Tuning a nanobody against an arrestin-like domain

The surface that this nanobody covers is made of beta strands and their adjoining loops, and it belongs to an arrestin-like N-terminal domain-containing protein from Planctomycetia. Its chemistry is mixed, with arginines and glutamates lying among leucines, isoleucines and tyrosines.

The target sequence is: MQFDPLISIRLDLADREYQSGDILECEYQIDAVESEEMHAVEAAVLWYTSGKGDEDQGIHYYQRETRKSRHLDQPDLRVLTHFTTTLPNSPFSYEGTNLKIQWCVRVRILIQRDGPNLREYIHDQGFQLHRLPLLQS

The starting nanobody is: QVQLQESGGGLVQPGGSLRLSCAASGTITDDNMFGWYRQAPGKERELVASILPGNETDYAESVEGRFTISRDNVKNTLYLQMNSLKPEDTAMYYCRDINILSWGQGTQVTVSS

Predicted structure:
């Protein structure tokens, strides 16, 4: 019996409210999957638009680890992994009627189980990116 | 940033070849990440191949050695060369920027004798 992989993402700020120039710290790990089933794991900090018109996106941060399928002593891609990135000055999170700009940390994994097929699983952890105000409390 | 349109599907006999194309409306660079996916009736959509920064590639074991993903940044086109086609390759094929979670219409590939 196979369970869907469990992707856990934790950001350093509990309210997930960031300002431009902040350092975002992220931890992630994968569960409910065997180490040898993991083909790849990728983490990204990205933004995307939704609403009327064409979808758009930008990748601010990206990392990837893979297994070489022919070696049994490959690293375990499921382990708790940490990264940091300094958040940019644009674009900012936006919730409009006709346009939304949304930021997330996305973890994407590729799994091979029970045969030759490759499955993709994705989990997003959203956060807000705000312009740095002139007067900080 | 990029709209993608699939083409090149069709009916082919086992052992035949097809080349799928994925035309981009915007500029493609080596930093973009793309994938070809497929979905047969009654099955979940699965990743067939991906091309990543530095032209690193992934292939499903079911297609490795038979399919080749590539991109042409001058023509802003992503390709999937499919050789030695089998009936089990029959599916609707989709291309996607890996970081955009929306799907196009796809292009049908049918492998039958």
């Amino acid at each position: 019996m196979q369970f869907d992989p469990l992707i856990s993402i934790r950001l350093d700020l509990a309210d997930r409210e960031y300002q431009s120039g902040d350092i975002l710290e992220c931890e992630y790990q994968i569960d409910a999957v065997e180490s040898e089933e993991m083909h790849a794991v990728e983490a990204a900090v990205l933004w995307y638009t939704s609403g009327k018109g064409d979808e758009d996106q930008g990748i601010h941060y990206y990392q990837r680890e893979t297994r070489k399928s022919r070696h049994l002593d490959q690293p375990d891609l499921r382990v708790l992994t940490h990264f940091t990135t300094t958040l940019p000055n644009s674009p900012f999170s936006y919730e409009g009627t006709n346009l939304k700009i949304q930021w997330c940390v996305r973890v994407r994994i590729l799994i091979q189980r029970d045969g030759p097929n490759l499955r993709e699983y994705i989990h997003d952890q959203g956060f807000q990116l705000h312009r740095l105000p002139l007067l900080q409390s | 940033q990029v709209q993608l349109q699939e083409s090149g599907g069709g009916l082919v006999q086992p052992g035949g070849s097809l080349r799928l194309s994925c035309a981009a409306s915007g500029t493609i660079t080596d930093d973009n990440m793309f994938g070809w996916y497929r979905q047969a009736p009654g099955k979940e959509r699965e990743l067939v191949a991906s091309i990543l920064p530095g032209n690193e590639t992934d292939y499903a074991e079911s297609v490795e050695g038979r399919f080749t993903i590539s991109r042409d940044n001058v023509k802003n086109t992503l390709y999937l060369q499919m050789n030695s086609l089998k009936p089990e390759d029959t599916a609707m094929y989709y291309c996607r920027d890996i970081n955009i979670l929306s799907w196009g219409q796809g292009t049908q590939v049918t492998v039958s004798s």

All structures and outcomes here are computed rather than measured, with each effect resting on how a structure prediction model scores the interface. Residues are numbered sequentially along each chain, without an antibody numbering scheme.

At the start, the binder's second complementarity-determining region, CDR2, lies against target Tyr62 and Arg64, while CDR3 meets target Gln57, Arg106, Arg108 and Glu120. CDR1 and the framework add further contacts. Each step makes one mutation in the working design, the best sequence so far, and is judged against it.

The first step changes binder Asp31 to Asn, in CDR1, and the variant ranks higher. The aspartate has no steady contact with the target, and the asparagine only grazes target Ile59. Elsewhere, hydrogen bonds appear from the backbone of binder Ile98 to target Arg106 and from binder Asn99 to target Gln57, while the binder's N-terminus loses contacts with target Asp54 and Asp56. Removing a negative charge may let the loops settle differently, but the contacts of residue 31 do not explain the gain. Asn31 enters the working design.

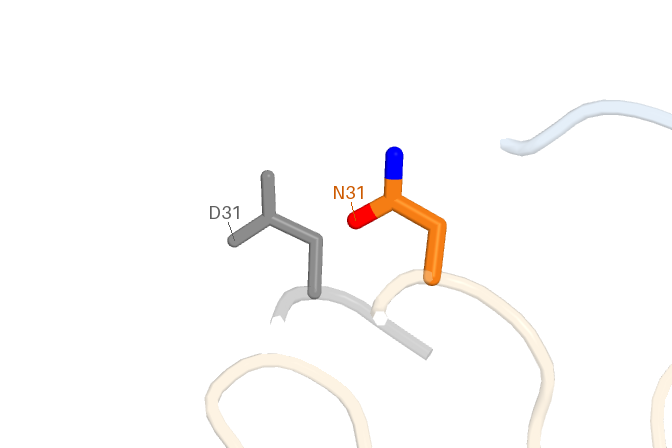
Binder Asp31 to Asn, with the old side chain in gray and the new in orange; target residues, blue in the close-ups, are too distant to appear here. Only one of the repeated predictions is pictured each time, with dashes for its possible hydrogen bonds; the text counts only contacts that most of the models share.

Mutating binder Asn99 to Phe, in CDR3, is expected to hurt. The asparagine rests against target Gln57 and hydrogen bonds to it. The phenylalanine gives up that partner and lies against target Ala44, Leu46, Ile59 and Arg106, keeping the backbone hydrogen bond to Arg106. The lost polar contact or the bulk of the ring could outweigh the added hydrophobic contact, and this step cannot separate the two. Asn99 stays.

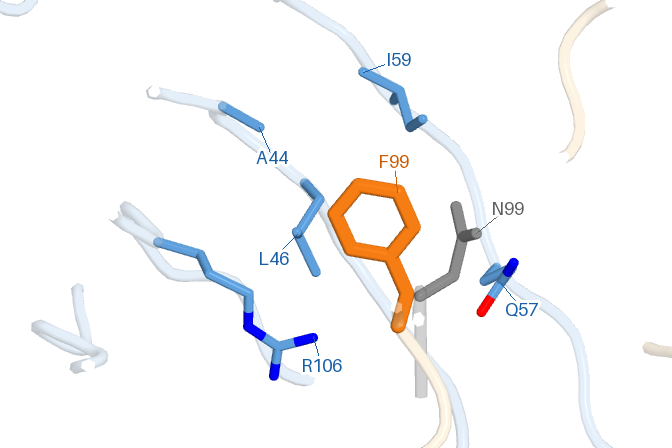
Binder Asn99 to Phe, with target Ala44, Leu46, Gln57, Ile59 and Arg106.

In CDR2, binder Leu52 to Ser is predicted to stabilize the complex. The leucine presses a nonpolar side chain against charged target residues, Glu42 and Arg64, whereas the serine offers Glu42 a hydrogen bond. Binder Met33 also comes against target Arg108, although framework Leu47 loses its contact with target Leu110 and its backbone hydrogen bond with target Leu118. A small hydroxyl side chain plausibly suits this charged patch better than a hydrocarbon does. Ser52 is carried forward with Asn31.

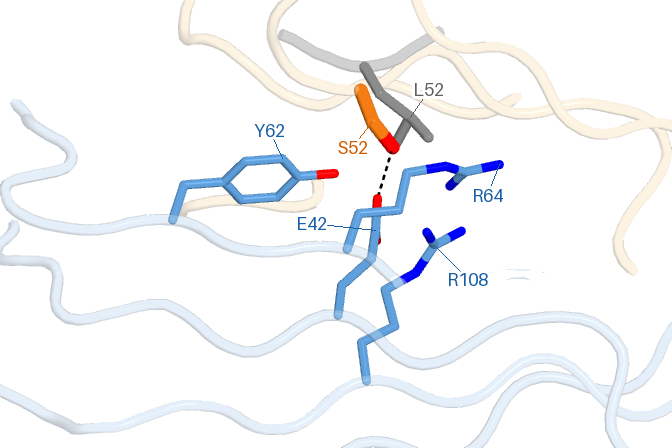
Binder Leu52 to Ser, beside target Glu42, Tyr62, Arg64 and Arg108.

Changing binder Ile98 to Leu leaves the ranking about the same. Both isomers make the backbone hydrogen bond from CDR3 to target Arg106. The leucine no longer touches target Arg108, and neither does binder Met33, which suggests that these contacts are dispensable. The working design keeps Ile98.

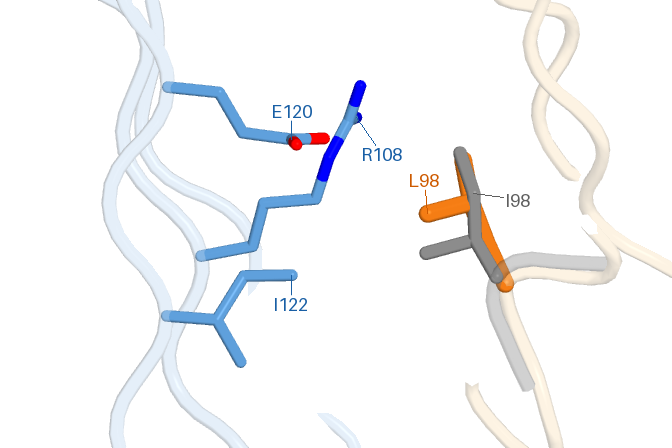
Binder Ile98 to Leu, with target Arg108, Glu120 and Ile122.

The next step, binder Ser50 to Tyr, is computed to be strongly unfavorable. This CDR2 serine hydrogen bonds to target Arg108. The tyrosine instead bonds to target Glu42 and lays its ring against both residues, while binder Glu56 and Asp58 lose their packing against target Arg64 and Leu110, respectively. The ring probably needs more room than the site offers and displaces its neighbors. Ser50 is retained.

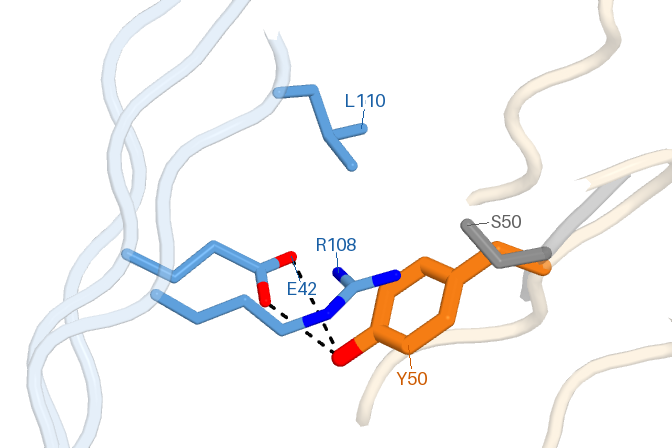
Binder Ser50 to Tyr, near target Glu42, Arg108 and Leu110.

With binder Asp58 changed to Trp, the design ranks far lower. The aspartate, also in CDR2, forms a salt bridge with target Arg64, hydrogen bonds to target His39 and sits against His39 and Leu110, though it lies near the like charge of target Glu42. The model cannot place the tryptophan variant reliably, so its contacts are unknown. Losing the polar interactions and adding a large ring are both plausible causes. Asp58 remains.

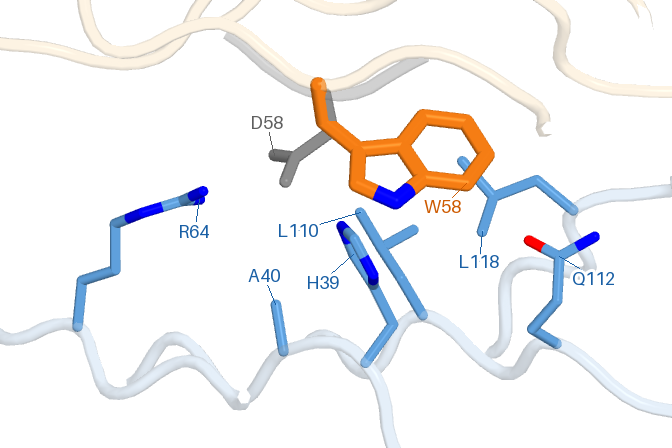
Binder Asp58 to Trp, with the variant overlaid on the earlier design's pose among target His39, Ala40, Arg64, Leu110, Gln112 and Leu118.

Binder Ser52 to His is markedly inferior by the score. The histidine still hydrogen bonds to target Glu42, adds a bond to target Tyr62 and leans on target Arg64. However, target Arg108 loses its hydrogen bond with binder Ser50 and its contact with binder Met33. A bond to Glu42 is evidently not sufficient, and the larger side chain may disturb the fit around it. The mutation is discarded.

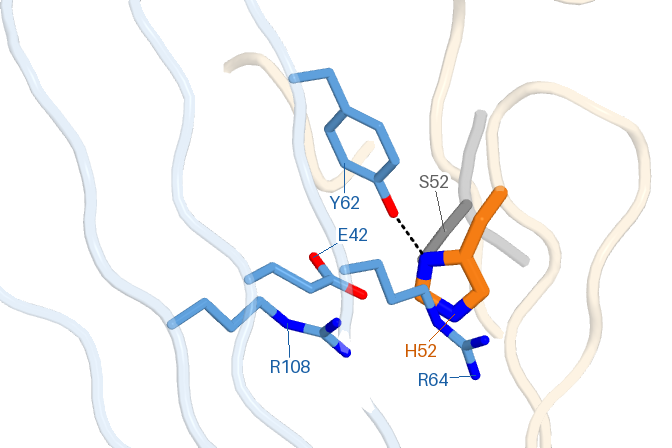
Binder Ser52 to His, with target Glu42, Tyr62, Arg64 and Arg108.

At the same position, binder Ser52 to Pro is predicted to destabilize the complex. Proline is compact but has no hydrogen bond donor, so the bond to target Glu42 gives way to simple contact with target Arg64. A new salt bridge from binder Glu56 to that arginine apparently does not compensate, and proline may also constrain the loop. The serine stays.

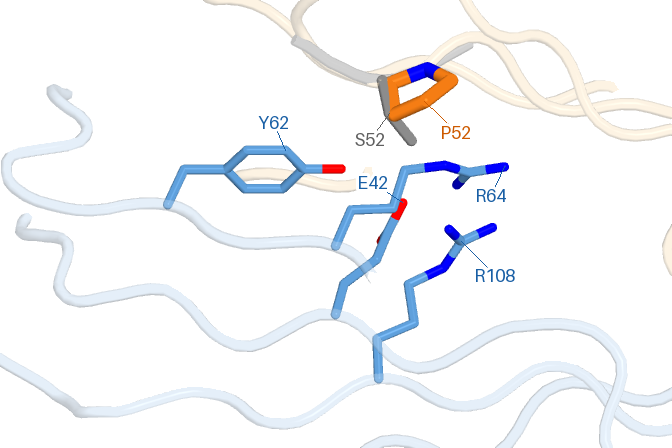
Binder Ser52 to Pro, shown against target Glu42, Tyr62, Arg64 and Arg108.

In CDR3, binder Leu101 to Ile ranks lower. The leucine lies against target Arg106, while the isoleucine finds no lasting partner. The backbone hydrogen bonds from binder Ile98 and Asn99 to Arg106 also vanish, although Asn99 gains a different bond to it. Moving the branch point closer to the main chain seems to alter how the loop meets this arginine. Leu101 is kept.

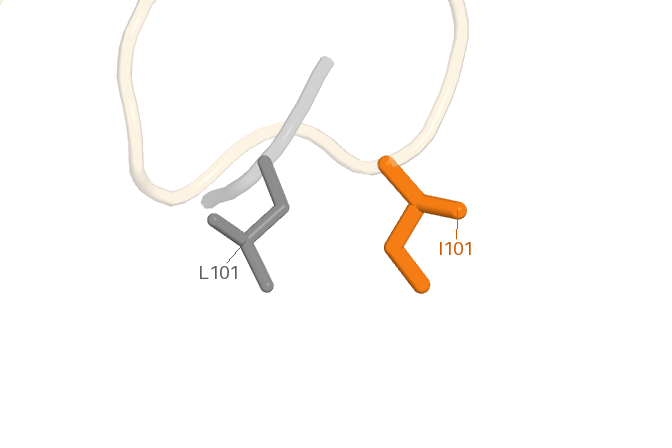
Binder Leu101 to Ile, with the old binder overlaid on the new pose and no target residue near enough to draw.

Mutating binder Arg96 to Tyr is computed to be unfavorable. This CDR3 arginine forms a salt bridge with target Glu120, which the neutral tyrosine scarcely reaches. Framework Tyr37 also loses its packing against that glutamate. The missing charge pair is the simplest explanation, and Arg96 remains.

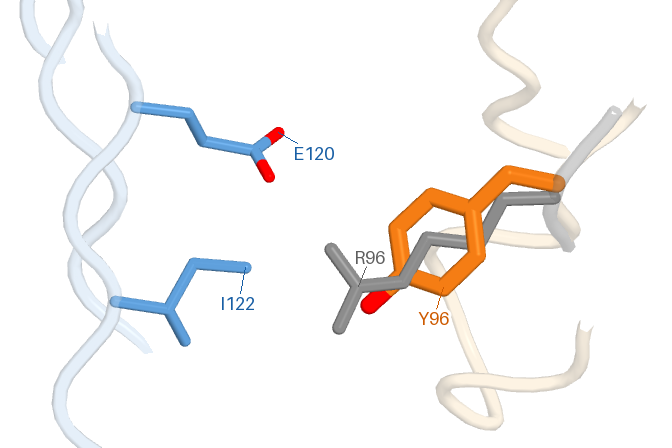
Binder Arg96 to Tyr, beside target Glu120 and Ile122.

The mutation of binder Ser52 to Thr is expected to hurt. Threonine has a hydroxyl too, yet in the model it makes no hydrogen bond to target Glu42 and rests on target Arg64. As with proline, binder Glu56 gains a salt bridge to that arginine. The extra methyl group may keep the hydroxyl from pointing toward the glutamate. The working design keeps Ser52.

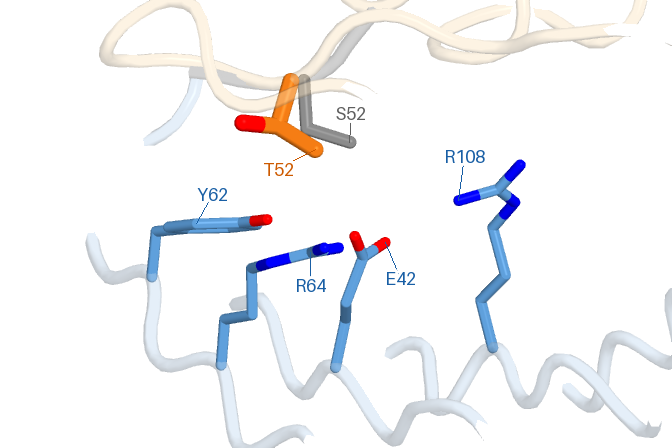
Binder Ser52 to Thr, among target Glu42, Tyr62, Arg64 and Arg108.

Binder Tyr59 to Phe, in CDR2, is about level by the score. Either ring only brushes target Leu118, and no other contact changes. The tyrosine hydroxyl therefore appears to contribute little to the interface, and Tyr59 is left in place.

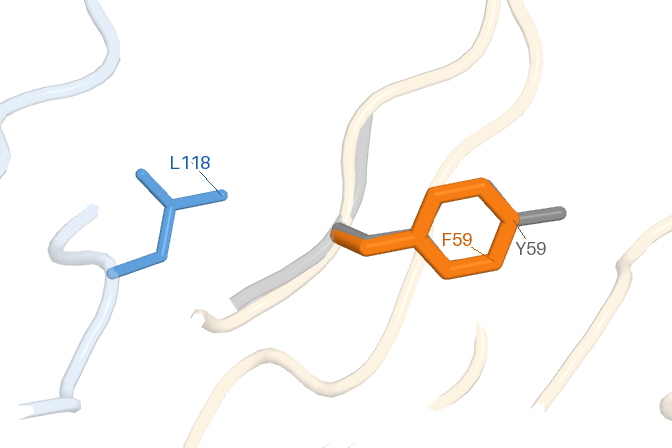
Binder Tyr59 to Phe, with target Leu118.

Changing binder Ile98 to Tyr is predicted to destabilize the complex greatly. The tyrosine preserves the backbone bond to target Arg106 and the contact with target Arg108, and it adds hydrogen bonds to both Arg108 and target Glu120. As it moves against Glu120, binder Tyr37 loses its packing there, and binder Ile100 parts from target Gln57. The ring may intrude on an arrangement that already fits, a reminder that new hydrogen bonds do not guarantee a better design. Ile98 stays.

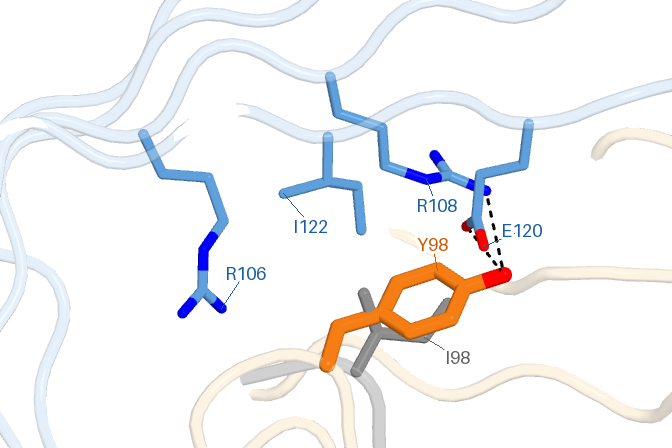
Binder Ile98 to Tyr, with target Arg106, Arg108, Glu120 and Ile122.

The variant carrying binder Pro53 to Thr ranks much lower. Both residues lie against target Tyr62, so the direct contact does not account for the drop. Binder Met33 shifts from target Arg108 to Tyr62, and binder Ile100 loses touch with target Tyr48. One possibility is that proline's restricted backbone holds CDR2 in a shape that suits the surface. Pro53 is retained.

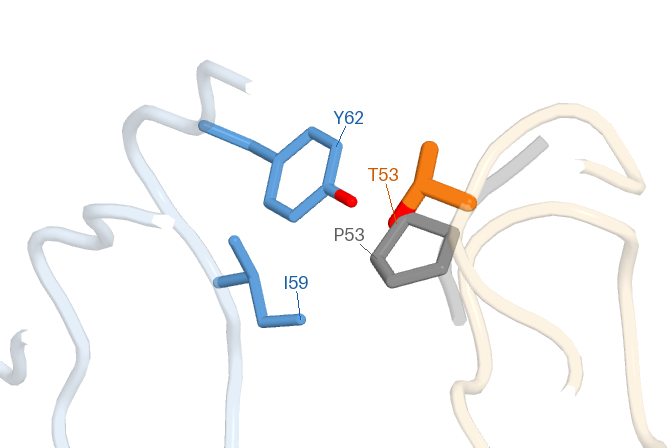
Binder Pro53 to Thr, near target Ile59 and Tyr62.

Binder Asn99 to Val is superior by the score. In the working design, the asparagine hydrogen bonds to target Gln57 and touches both Gln57 and Ile59. Valine gives up that bond but keeps the packing, extends it to target Leu46 and preserves the backbone bond to target Arg106. A compact nonpolar side chain seems well matched to this hydrophobic patch. Since phenylalanine also loses the bond and reaches Leu46, its lower rank probably reflects its size or shape. Val99 joins the working design.

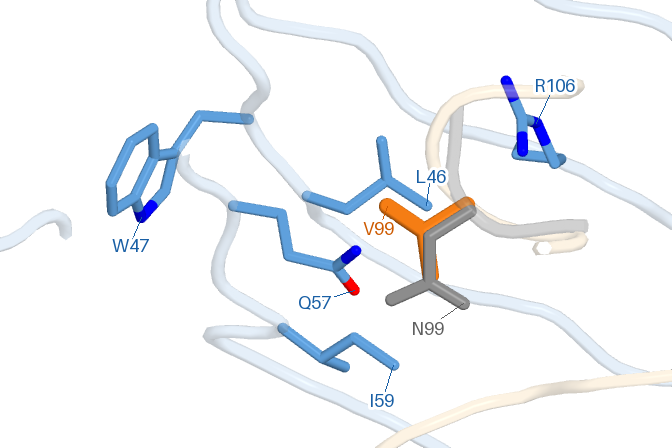
Binder Asn99 to Val, with target Leu46, Trp47, Gln57, Ile59 and Arg106.

Nearby in CDR3, binder Asp97 to Phe is computed to be unfavorable. The aspartate accepts a hydrogen bond from target Gln57, whereas the phenyl ring can only rest against it. The hydrogen bond from binder Glu46 to target Asn117 is lost as well. The glutamine's amide likely prefers a polar partner at this position, and Asp97 is kept.

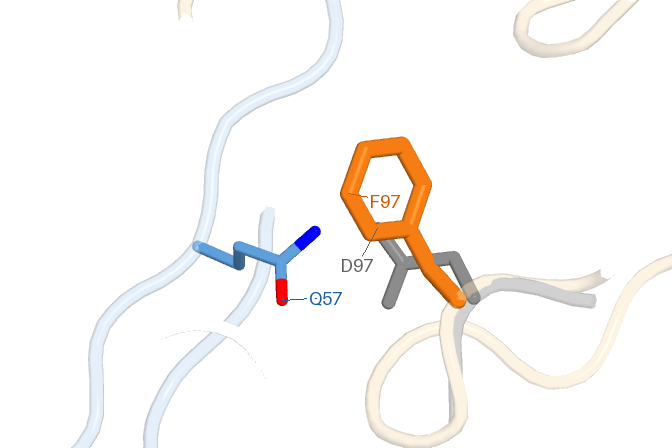
Binder Asp97 to Phe, beside target Gln57.

Binder Ile98 to Leu, now made next to Val99, again leaves the ranking essentially unchanged. The backbone hydrogen bond to target Arg106 persists, and the side-chain contact with target Arg108 disappears. The position thus appears to tolerate either isomer with either neighbor. Ile98 remains.

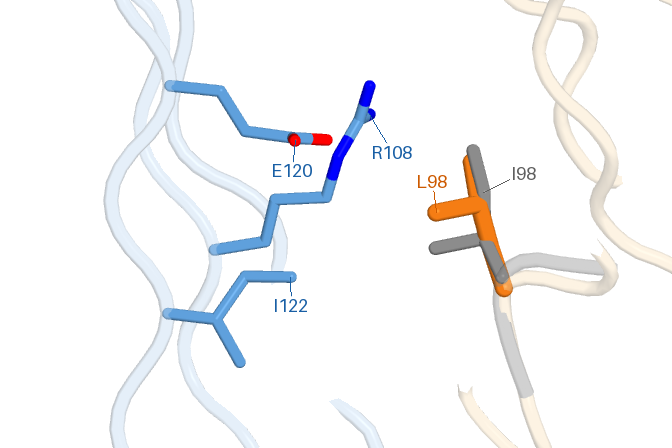
Binder Ile98 to Leu, shown with target Arg108, Glu120 and Ile122.

The best design overall combines Asp31 to Asn, Leu52 to Ser and Asn99 to Val. It ranks far higher than the starting nanobody, and its interface is predicted with confidence.

Its sequence is: QVQLQESGGGLVQPGGSLRLSCAASGTITDNNMFGWYRQAPGKERELVASISPGNETDYAESVEGRFTISRDNVKNTLYLQMNSLKPEDTAMYYCRDIVILSWGQGTQVTVSS

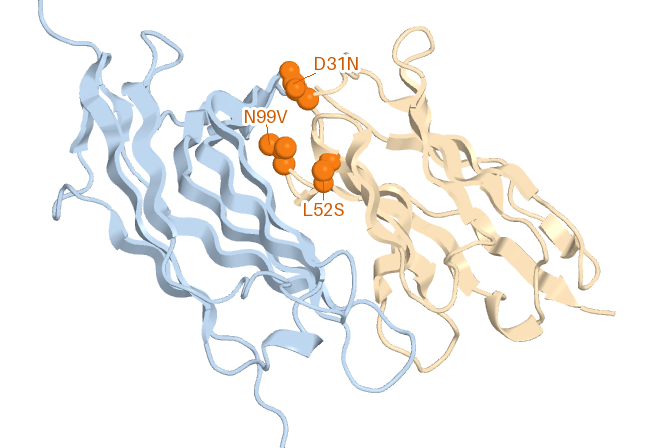
The whole final complex, with the target in pale blue, the binder in pale orange and the side chains that differ from the start as orange spheres.

Against this target, the predictions favor a CDR2 that meets the charged strands with short polar side chains. Binder Ser50 bonds to target Arg108, binder Ser52 to target Glu42, and binder Asp58 to target His39 and Arg64. Position 52 is particularly selective, with serine ranking above leucine, histidine, proline and even threonine. Next to it, binder Pro53 rests on target Tyr62 and is much preferred to threonine. In CDR1, asparagine is favored over aspartate at position 31, for reasons the contacts leave open.

In CDR3, the predictions favor a positive charge at binder position 96 for target Glu120, a hydrogen bond acceptor at 97 for target Gln57, and aliphatic residues beyond them. Isoleucine or leucine serves at 98, valine at 99 covers target Leu46 and Ile59, and leucine at 101 lies against target Arg106, which also bonds to the loop's backbone. The framework completes the modelled interface, with binder Tyr37 at target Glu120 and binder Leu47, Glu61 and Ser62 along the target loop from Pro116 to Leu118, although no step tests those positions. The changes to avoid are those that remove the polar pairings just described, put isoleucine at binder position 101, or introduce large rings at binder positions 50, 52, 58 and 96 through 99, where every aromatic replacement tried ranks lower, even when it adds contacts.